The target is a Gfo/Idh/MocA family oxidoreductase from Actinomycetes.

Target sequence: MSDIEPVGIAVLGAADIAWRRTVPAVRRCAGLRLVAVASRTPEKARAFADAFDCEAVTGYERLLAREDVAAVYIPLPNALHEEWAEAALRAGKHVLVEKSLTTSAAAATALVRTAETAGLAFMENFAFLGHPQHDRVRELIADGVIGEPQVVSASFGIPRADSGLIRYSRELAGGALRETGCYPVRLAQLHLGDGIGVLGARLRYDPDSGVDVSGSVLLADSAGLTAQCDFGLTHAYRNTYAVWGSEGRIEVDWAFTPPPTTRPVIRLHRADSREERVLPAADQFLGAVTTFAEACADPSGHRRHGTDAVRQATLLESVVRRAGAADPAGPSAVHDARSAHVPA

Starting minibinder sequence: GIDERYKALEQELEEIYSKIVDLIQEANKVGGEERKKIIEQIRANLEEMKEALAKLKEVVEDANYDLDIMNSYWFFRDYIREVEERIREFEAE

Computed backbone of the complex, before any changes:
Amino acid sequence: MSDIEPVGIAVLGAADIAWRRTVPAVRRCAGLRLVAVASRTPEKARAFADAFDCEAVTGYERLLAREDVAAVYIPLPNALHEEWAEAALRAGKHVLVEKSLTTSAAAATALVRTAETAGLAFMENFAFLGHPQHDRVRELIADGVIGEPQVVSASFGIPRADSGLIRYSRELAGGALRETGCYPVRLAQLHLGDGIGVLGARLRYDPDSGVDVSGSVLLADSAGLTAQCDFGLTHAYRNTYAVWGSEGRIEVDWAFTPPPTTRPVIRLHRADSREERVLPAADQFLGAVTTFAEACADPSGHRRHGTDAVRQATLLESVVRRAGAADPAGPSAVHDARSAHVPA
Amino acid sequence: GIDERYKALEQELEEIYSKIVDLIQEANKVGGEERKKIIEQIRANLEEMKEALAKLKEVVEDANYDLDIMNSYWFFRDYIREVEERIREFEAE
């Protein structure tokens, strides 16, 4: 590690999640060096820079013009992800962009092709994938501990909050699918693999804000493994998944957002036993930025991150499309009335 | 400020959490009077966690319900409930 020059990374947007989680992880990552933070607000950029001993930059285009910045982290609101990911790639920067990147398969494909043509790393930041617990679950499945997987179920829901928050803003591309539902869908992608597709979806929209606040999705692969995803912004808190196999079931609580000092518990249920396996604590943001640093060092060897981002956008696009077409054919249906509230 | 208050409370809660996890693992290995003594230690640490959690709730409100801070609050709130259930299971054995 001391023999490899770290990749100079900058933060494009002085976001709270960057301040609390991602930037501290960058500072612990030997493969990365924090260079600068940009904000449209000079005061925010300076405060961030003072806290983390990096340079403050006013304006995103000025950040992207810097020759000492090789990579950018983009923690902007969802609505700004496509524009600034594209601008960063055209400026020759590796890109780590926060979830959800987009719900447009075409937009994701164009971004990833731009990155590949330029020899740049492109990664959508699903930080939970940086936690070793998910690899441990996959190892248990591969070892046959639950027999053959049959169903993946995943849930991420949070209680209703004040309507002024970004996650309730249609203009900033909020909503349950992009804010919470993307995690269950991304987990389904992890387990079902390349052949994953959406079989059915329902979204419920809040008439005042115009964003979706609840959703359910059925996915499957070509072999018949299914995934059931439930998510929302009007739910009692839930953050979990399970894999149900022919000979047992694995449960993971706090699957998507465990605090970094949490010792995860994997619960294994079989016909004649129940077992809890306590894992070491891990900081998933450190795992995520370490993975990104490796991709920056060898972009052609890590093209899977781009492929995964395109697949994710394709799945989310399909969810939106199928939720709009979910009502049965017929002269009248309650579902038709609800579908009339779905934004185009 | 708010970030400093949150960081201090998160660290306090994480330290208490680690102690409780270790005590539960110890309680699983023993029975009888020794287990009862460990359960008393778990209860004492749980009360400390509840006090720290109440302070974290104030930080959530002051931070205008920031989701990352709220996620920390929900984790420890639910963990308290899980520990209380675990104590009941130990005492029923």

All structures and binding effects described here are computed predictions, not measurements.

## Design 1: positions 10 and 75

The binder changes from E to Q at position 10 and F to I at position 75, and predicted binding is much weaker. In the starting design, which remains the reference, E10 forms a salt bridge with target R21, and F75 lies against target W254, P259 and T262. The mutant cannot be placed reliably on the target. Losing the charge, the ring or both may be responsible.

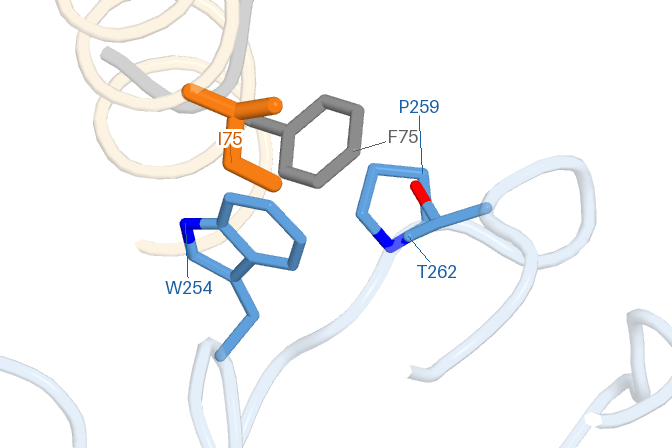
F to I at binder position 75, with the old side chain gray, the new one orange, and target W254, P259 and T262 blue. Dashes in these pictures mark polar contacts in a single prediction; the text goes by what most predictions agree on, which may be fewer bonds.

## Design 2: positions 17 and 71

Y to T at position 17 and N to S at position 71 leave predicted affinity about level, so the reference stands. Binder T17 loses tyrosine's contacts with target T262 and the R263 backbone. Binder S71 keeps the hydrogen bonds to target Y237 and T257 and adds N239. These and other shifts may offset one another.

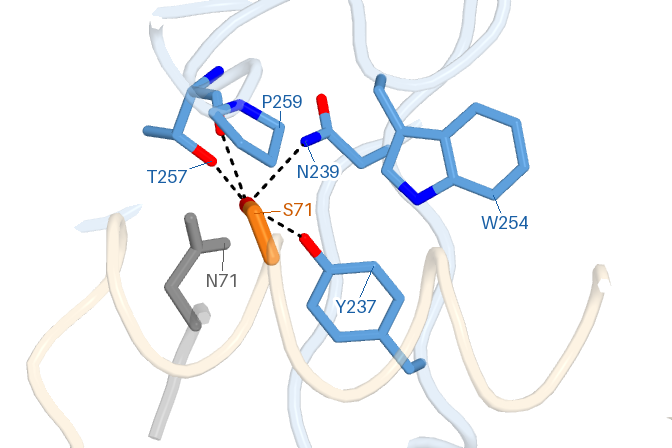
N to S at position 71, with target Y237, N239, W254, T257 and P259.

## Design 3: positions 6 and 17

Y to F at position 6 with Y to Q at position 17 is computed to be favorable and becomes the reference. Binder F6 trades a hydrogen bond to target R21 for packing against it, and still touches R20. Binder Q17 only grazes tyrosine's former partners, while V21 gains contact with target V278, and F76 with target P259. The helices may settle more closely, but neither mutation can be credited alone.

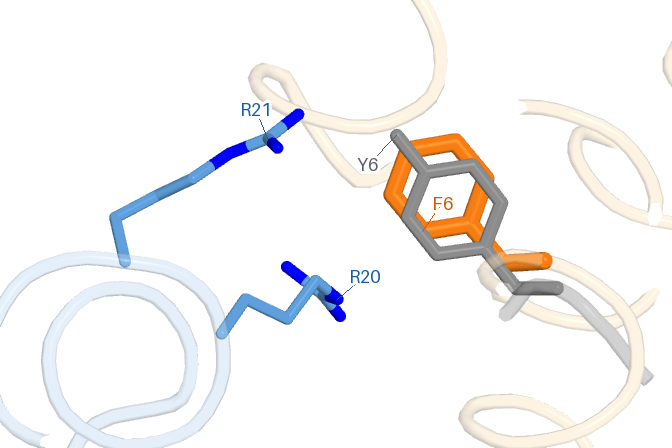
Y to F at position 6, beside target R20 and R21.

## Design 4: positions 3 and 10

D to F at position 3 with E to F at position 10 is strongly disfavored by the calculation. The reference pairs these acids with target R20 and R21, respectively, whereas the mutant yields no dependable model of the complex. Phenylalanine cannot balance an arginine's charge, a likely part of the cost.

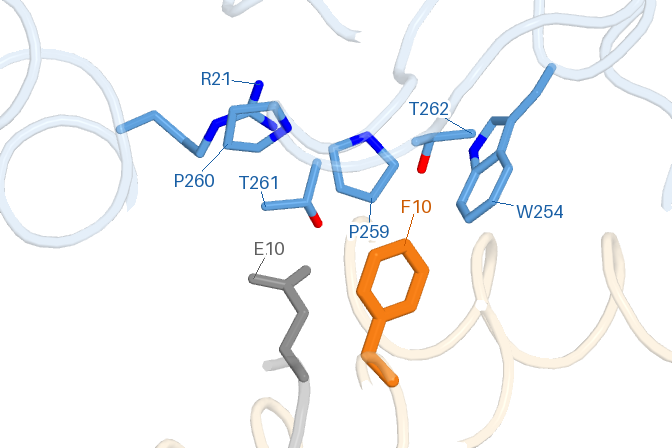
E to F at position 10, with target R21, W254 and P259 through T262.

## Design 5: position 71

With N to Y at position 71, predicted affinity rises, and this design becomes the reference. Asparagine's hydrogen bonds to target Y237 and T257 give way to packing against target F156 and T257. Burying a ring here appears more useful than the bonds offered by asparagine or serine, which must compete with water.

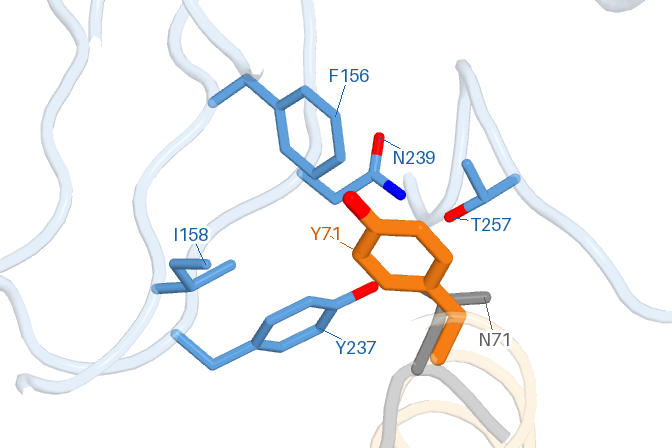
N to Y at position 71, among target F156, I158, Y237, N239 and T257.

## Design 6: positions 25 and 79

The mutations are Q to R at position 25 and Y to W at position 79, and predicted affinity falls sharply. Binder Q25 rests against target V278, whereas R25 brings a positive charge near target R263. Binder W79 only brushes target W254, which tyrosine packs against. Repulsion and poorer fit may both contribute.

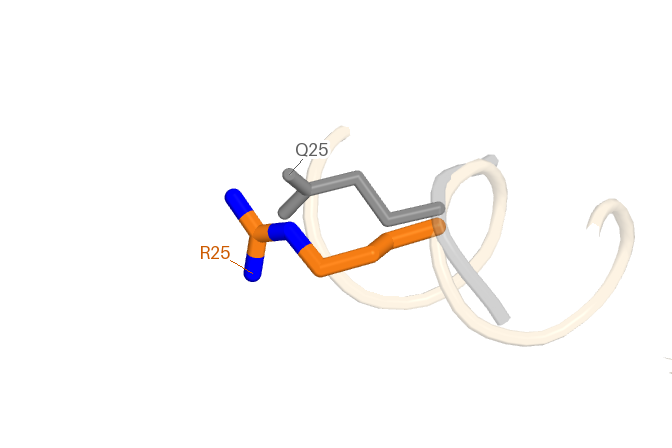
Q to R at position 25, with the old binder superimposed on the new pose and no target residue near enough to draw.

## Design 7: positions 17 and 21

Q to D at position 17 with V to W at position 21 is computed to be unfavorable. In the current reference, Q17 touches target T262 and hydrogen-bonds to the R263 backbone; the shorter aspartate holds neither. Binder W21 keeps valine's contact with target V278 but not R263, and binder D22 loses its salt bridge to that arginine. A looser hold around target R263 plausibly explains the result.

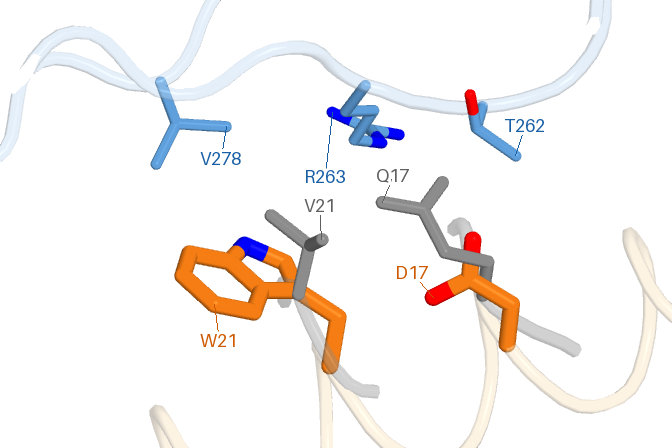
Q to D at position 17 and V to W at position 21, with target T262, R263 and V278.

## Design 8: position 3

With D to F at position 3 alone, predicted binding is weaker. The ring lies against target W19 and R20, but gives up aspartate's hydrogen bond to the former and salt bridge to the latter. This site seems to prefer a polar partner. The larger loss in design 4, though against an earlier reference, suggests that replacing binder E10 carries its own cost.

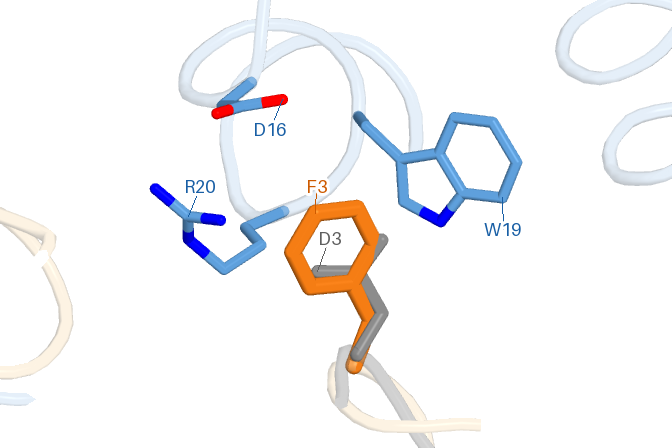
D to F at position 3, near target D16, W19 and R20.

## Design 9: position 82

E to D at position 82 is computed to be neutral and is not kept. Either acid touches target W254 and sits near the like charge of target D253, so shortening the side chain apparently changes little.

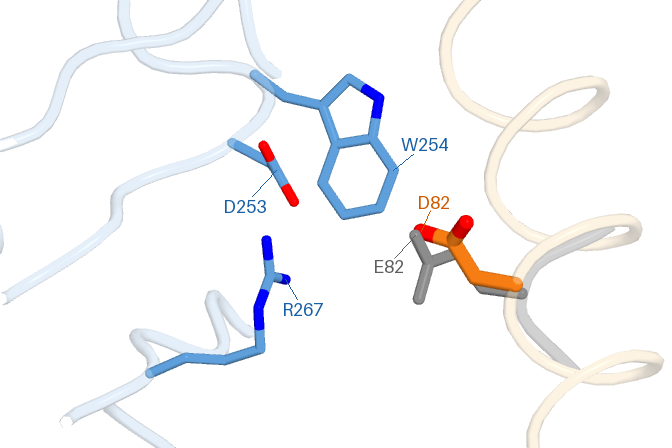
E to D at position 82, with target D253, W254 and R267.

## Design 10: positions 3 and 25

After D to S at position 3 and Q to I at position 25, predicted binding is about the same, and the reference stays. Serine replaces the salt bridge to target R20 with a hydrogen bond, while isoleucine touches target V278 more lightly than glutamine does. Retaining a polar link may be why serine is tolerated in this pair, although phenylalanine alone is disfavored.

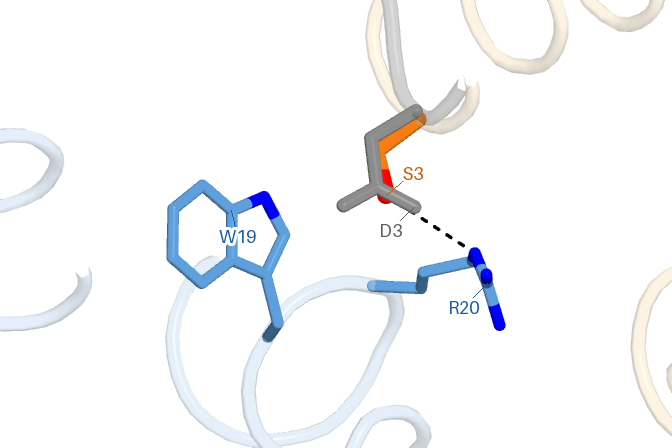
D to S at position 3, beside target W19 and R20.

## Design 11: position 66

D to E at position 66 hardly moves predicted affinity and is not adopted. From the binder's loop, either acid pairs with target R20 and lies near target D16, preserving both attraction and repulsion. Binder D68 loses its own bridge to target R20 without evident cost.

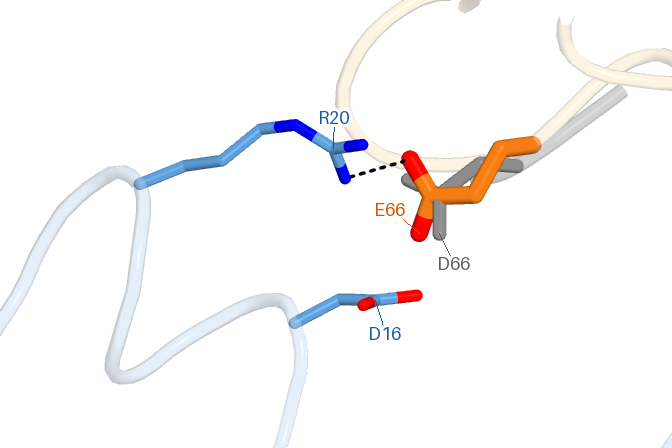
D to E at position 66, with target D16 and R20.

## Design 12: position 14

E to G at position 14 is strongly favored by the calculation and gives the new reference. Glutamate packs against target T261 and hydrogen-bonds to its side chain and backbone, whereas glycine only skims T261 and T262. However, binder E10, a helical turn away, now touches target P260 and bonds through its backbone to target T261. Removing the side chain probably lets this target loop approach the helix, outweighing both the lost bonds and glycine's usual cost to helix stability.

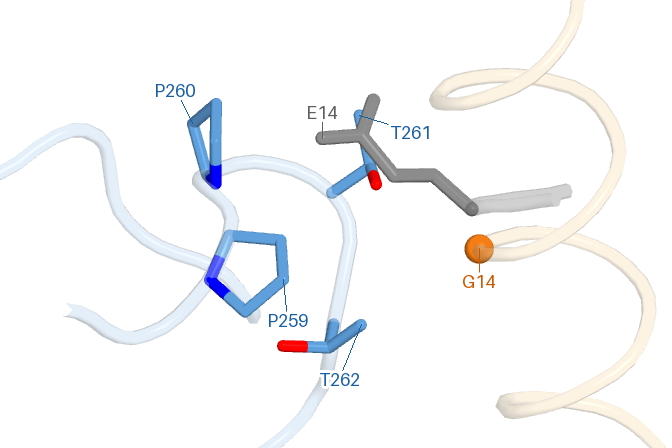
E to G at position 14, alongside target P259, P260, T261 and T262.

## Design 13: positions 68 and 79

D to E at position 68 with Y to L at position 79 is neither favored nor disfavored by the calculation, and neither is kept. Binder E68 retains contact with target I17 and the salt bridge to R21, but exchanges the bridge to R20 for packing. Leucine, like tyrosine, meets target W254. The main roles seem preserved.

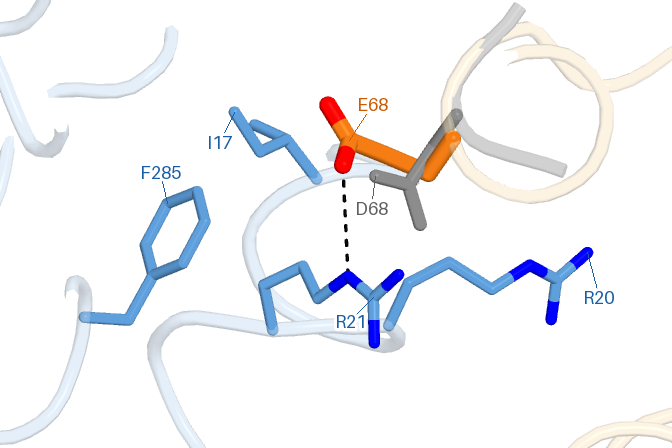
D to E at position 68, among target I17, R20, R21 and F285.

## Design 14: position 67

L to M at position 67 leaves predicted binding essentially unchanged, and the reference keeps leucine. Both side chains lie against target I158 and R167, suggesting that nonpolar groups of this size serve similarly.

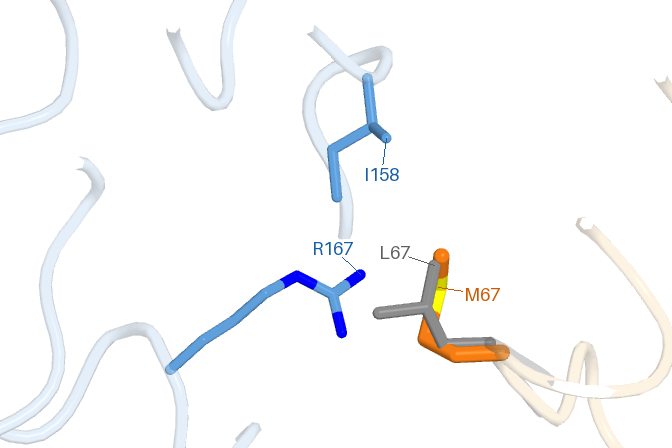
L to M at position 67, with target I158 and R167.

## Design 15: positions 72 and 79

With S to M at position 72 and Y to I at position 79, predicted affinity falls. Serine lightly touches target R21 and P259, and methionine only P259. Isoleucine maintains packing against target W254, while binder E10 loses contact with target P259. These small changes do not clearly explain the result.

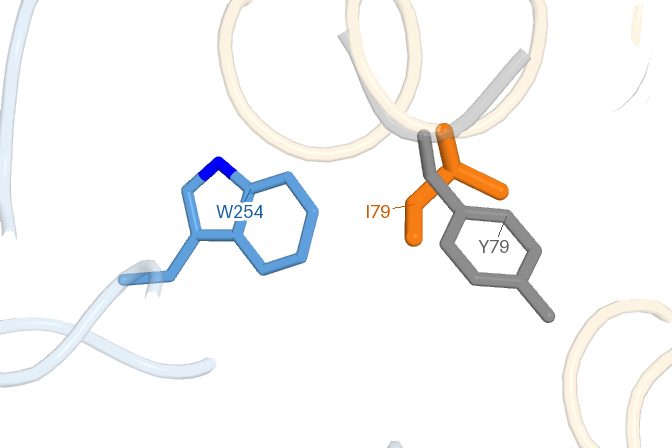
Y to I at position 79, beside target W254.

## What the target wants

Design 12 is the best of the series, with predicted binding much stronger than the start. It carries Y to F at position 6, E to G at position 14, Y to Q at position 17 and N to Y at position 71.

Final sequence: GIDERFKALEQELGEIQSKIVDLIQEANKVGGEERKKIIEQIRANLEEMKEALAKLKEVVEDANYDLDIMYSYWFFRDYIREVEERIREFEAE

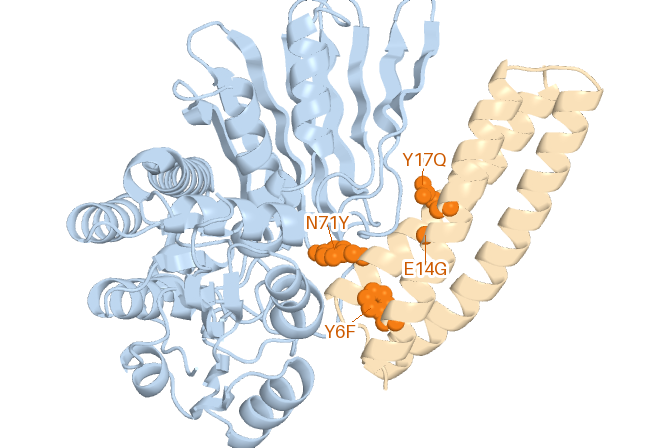
The final complex, with the target pale blue, the binder pale orange and side chains that differ from the start as orange spheres.

Around target R20 and R21, the predictions favor an acidic binder surface, supplied by D3, E10, D66 and D68, with F6 packing alongside. Glutamate is tolerated at position 66 and, in a paired mutation, at 68. Position 3 appears to need hydrogen bonding more than charge.

Toward target F156, I158, Y237, W254 and P259, the favored binder presents aromatic and aliphatic groups: leucine or methionine at 67, Y71, W74, F75, F76 and Y79. Of these, only Y71 has a predicted gain isolated by a single mutation.

Along the target loop from P259 to R263, the predictions favor glycine at binder position 14, while binder Q17, S18 and D22 provide polar partners for target R263. They disfavor designs that replace the acids at binder positions 3 and 10 with rings. They also disfavor several pairs whose members are not tested separately: Q10 with I75, R25 with W79, D17 with W21, and M72 with I79.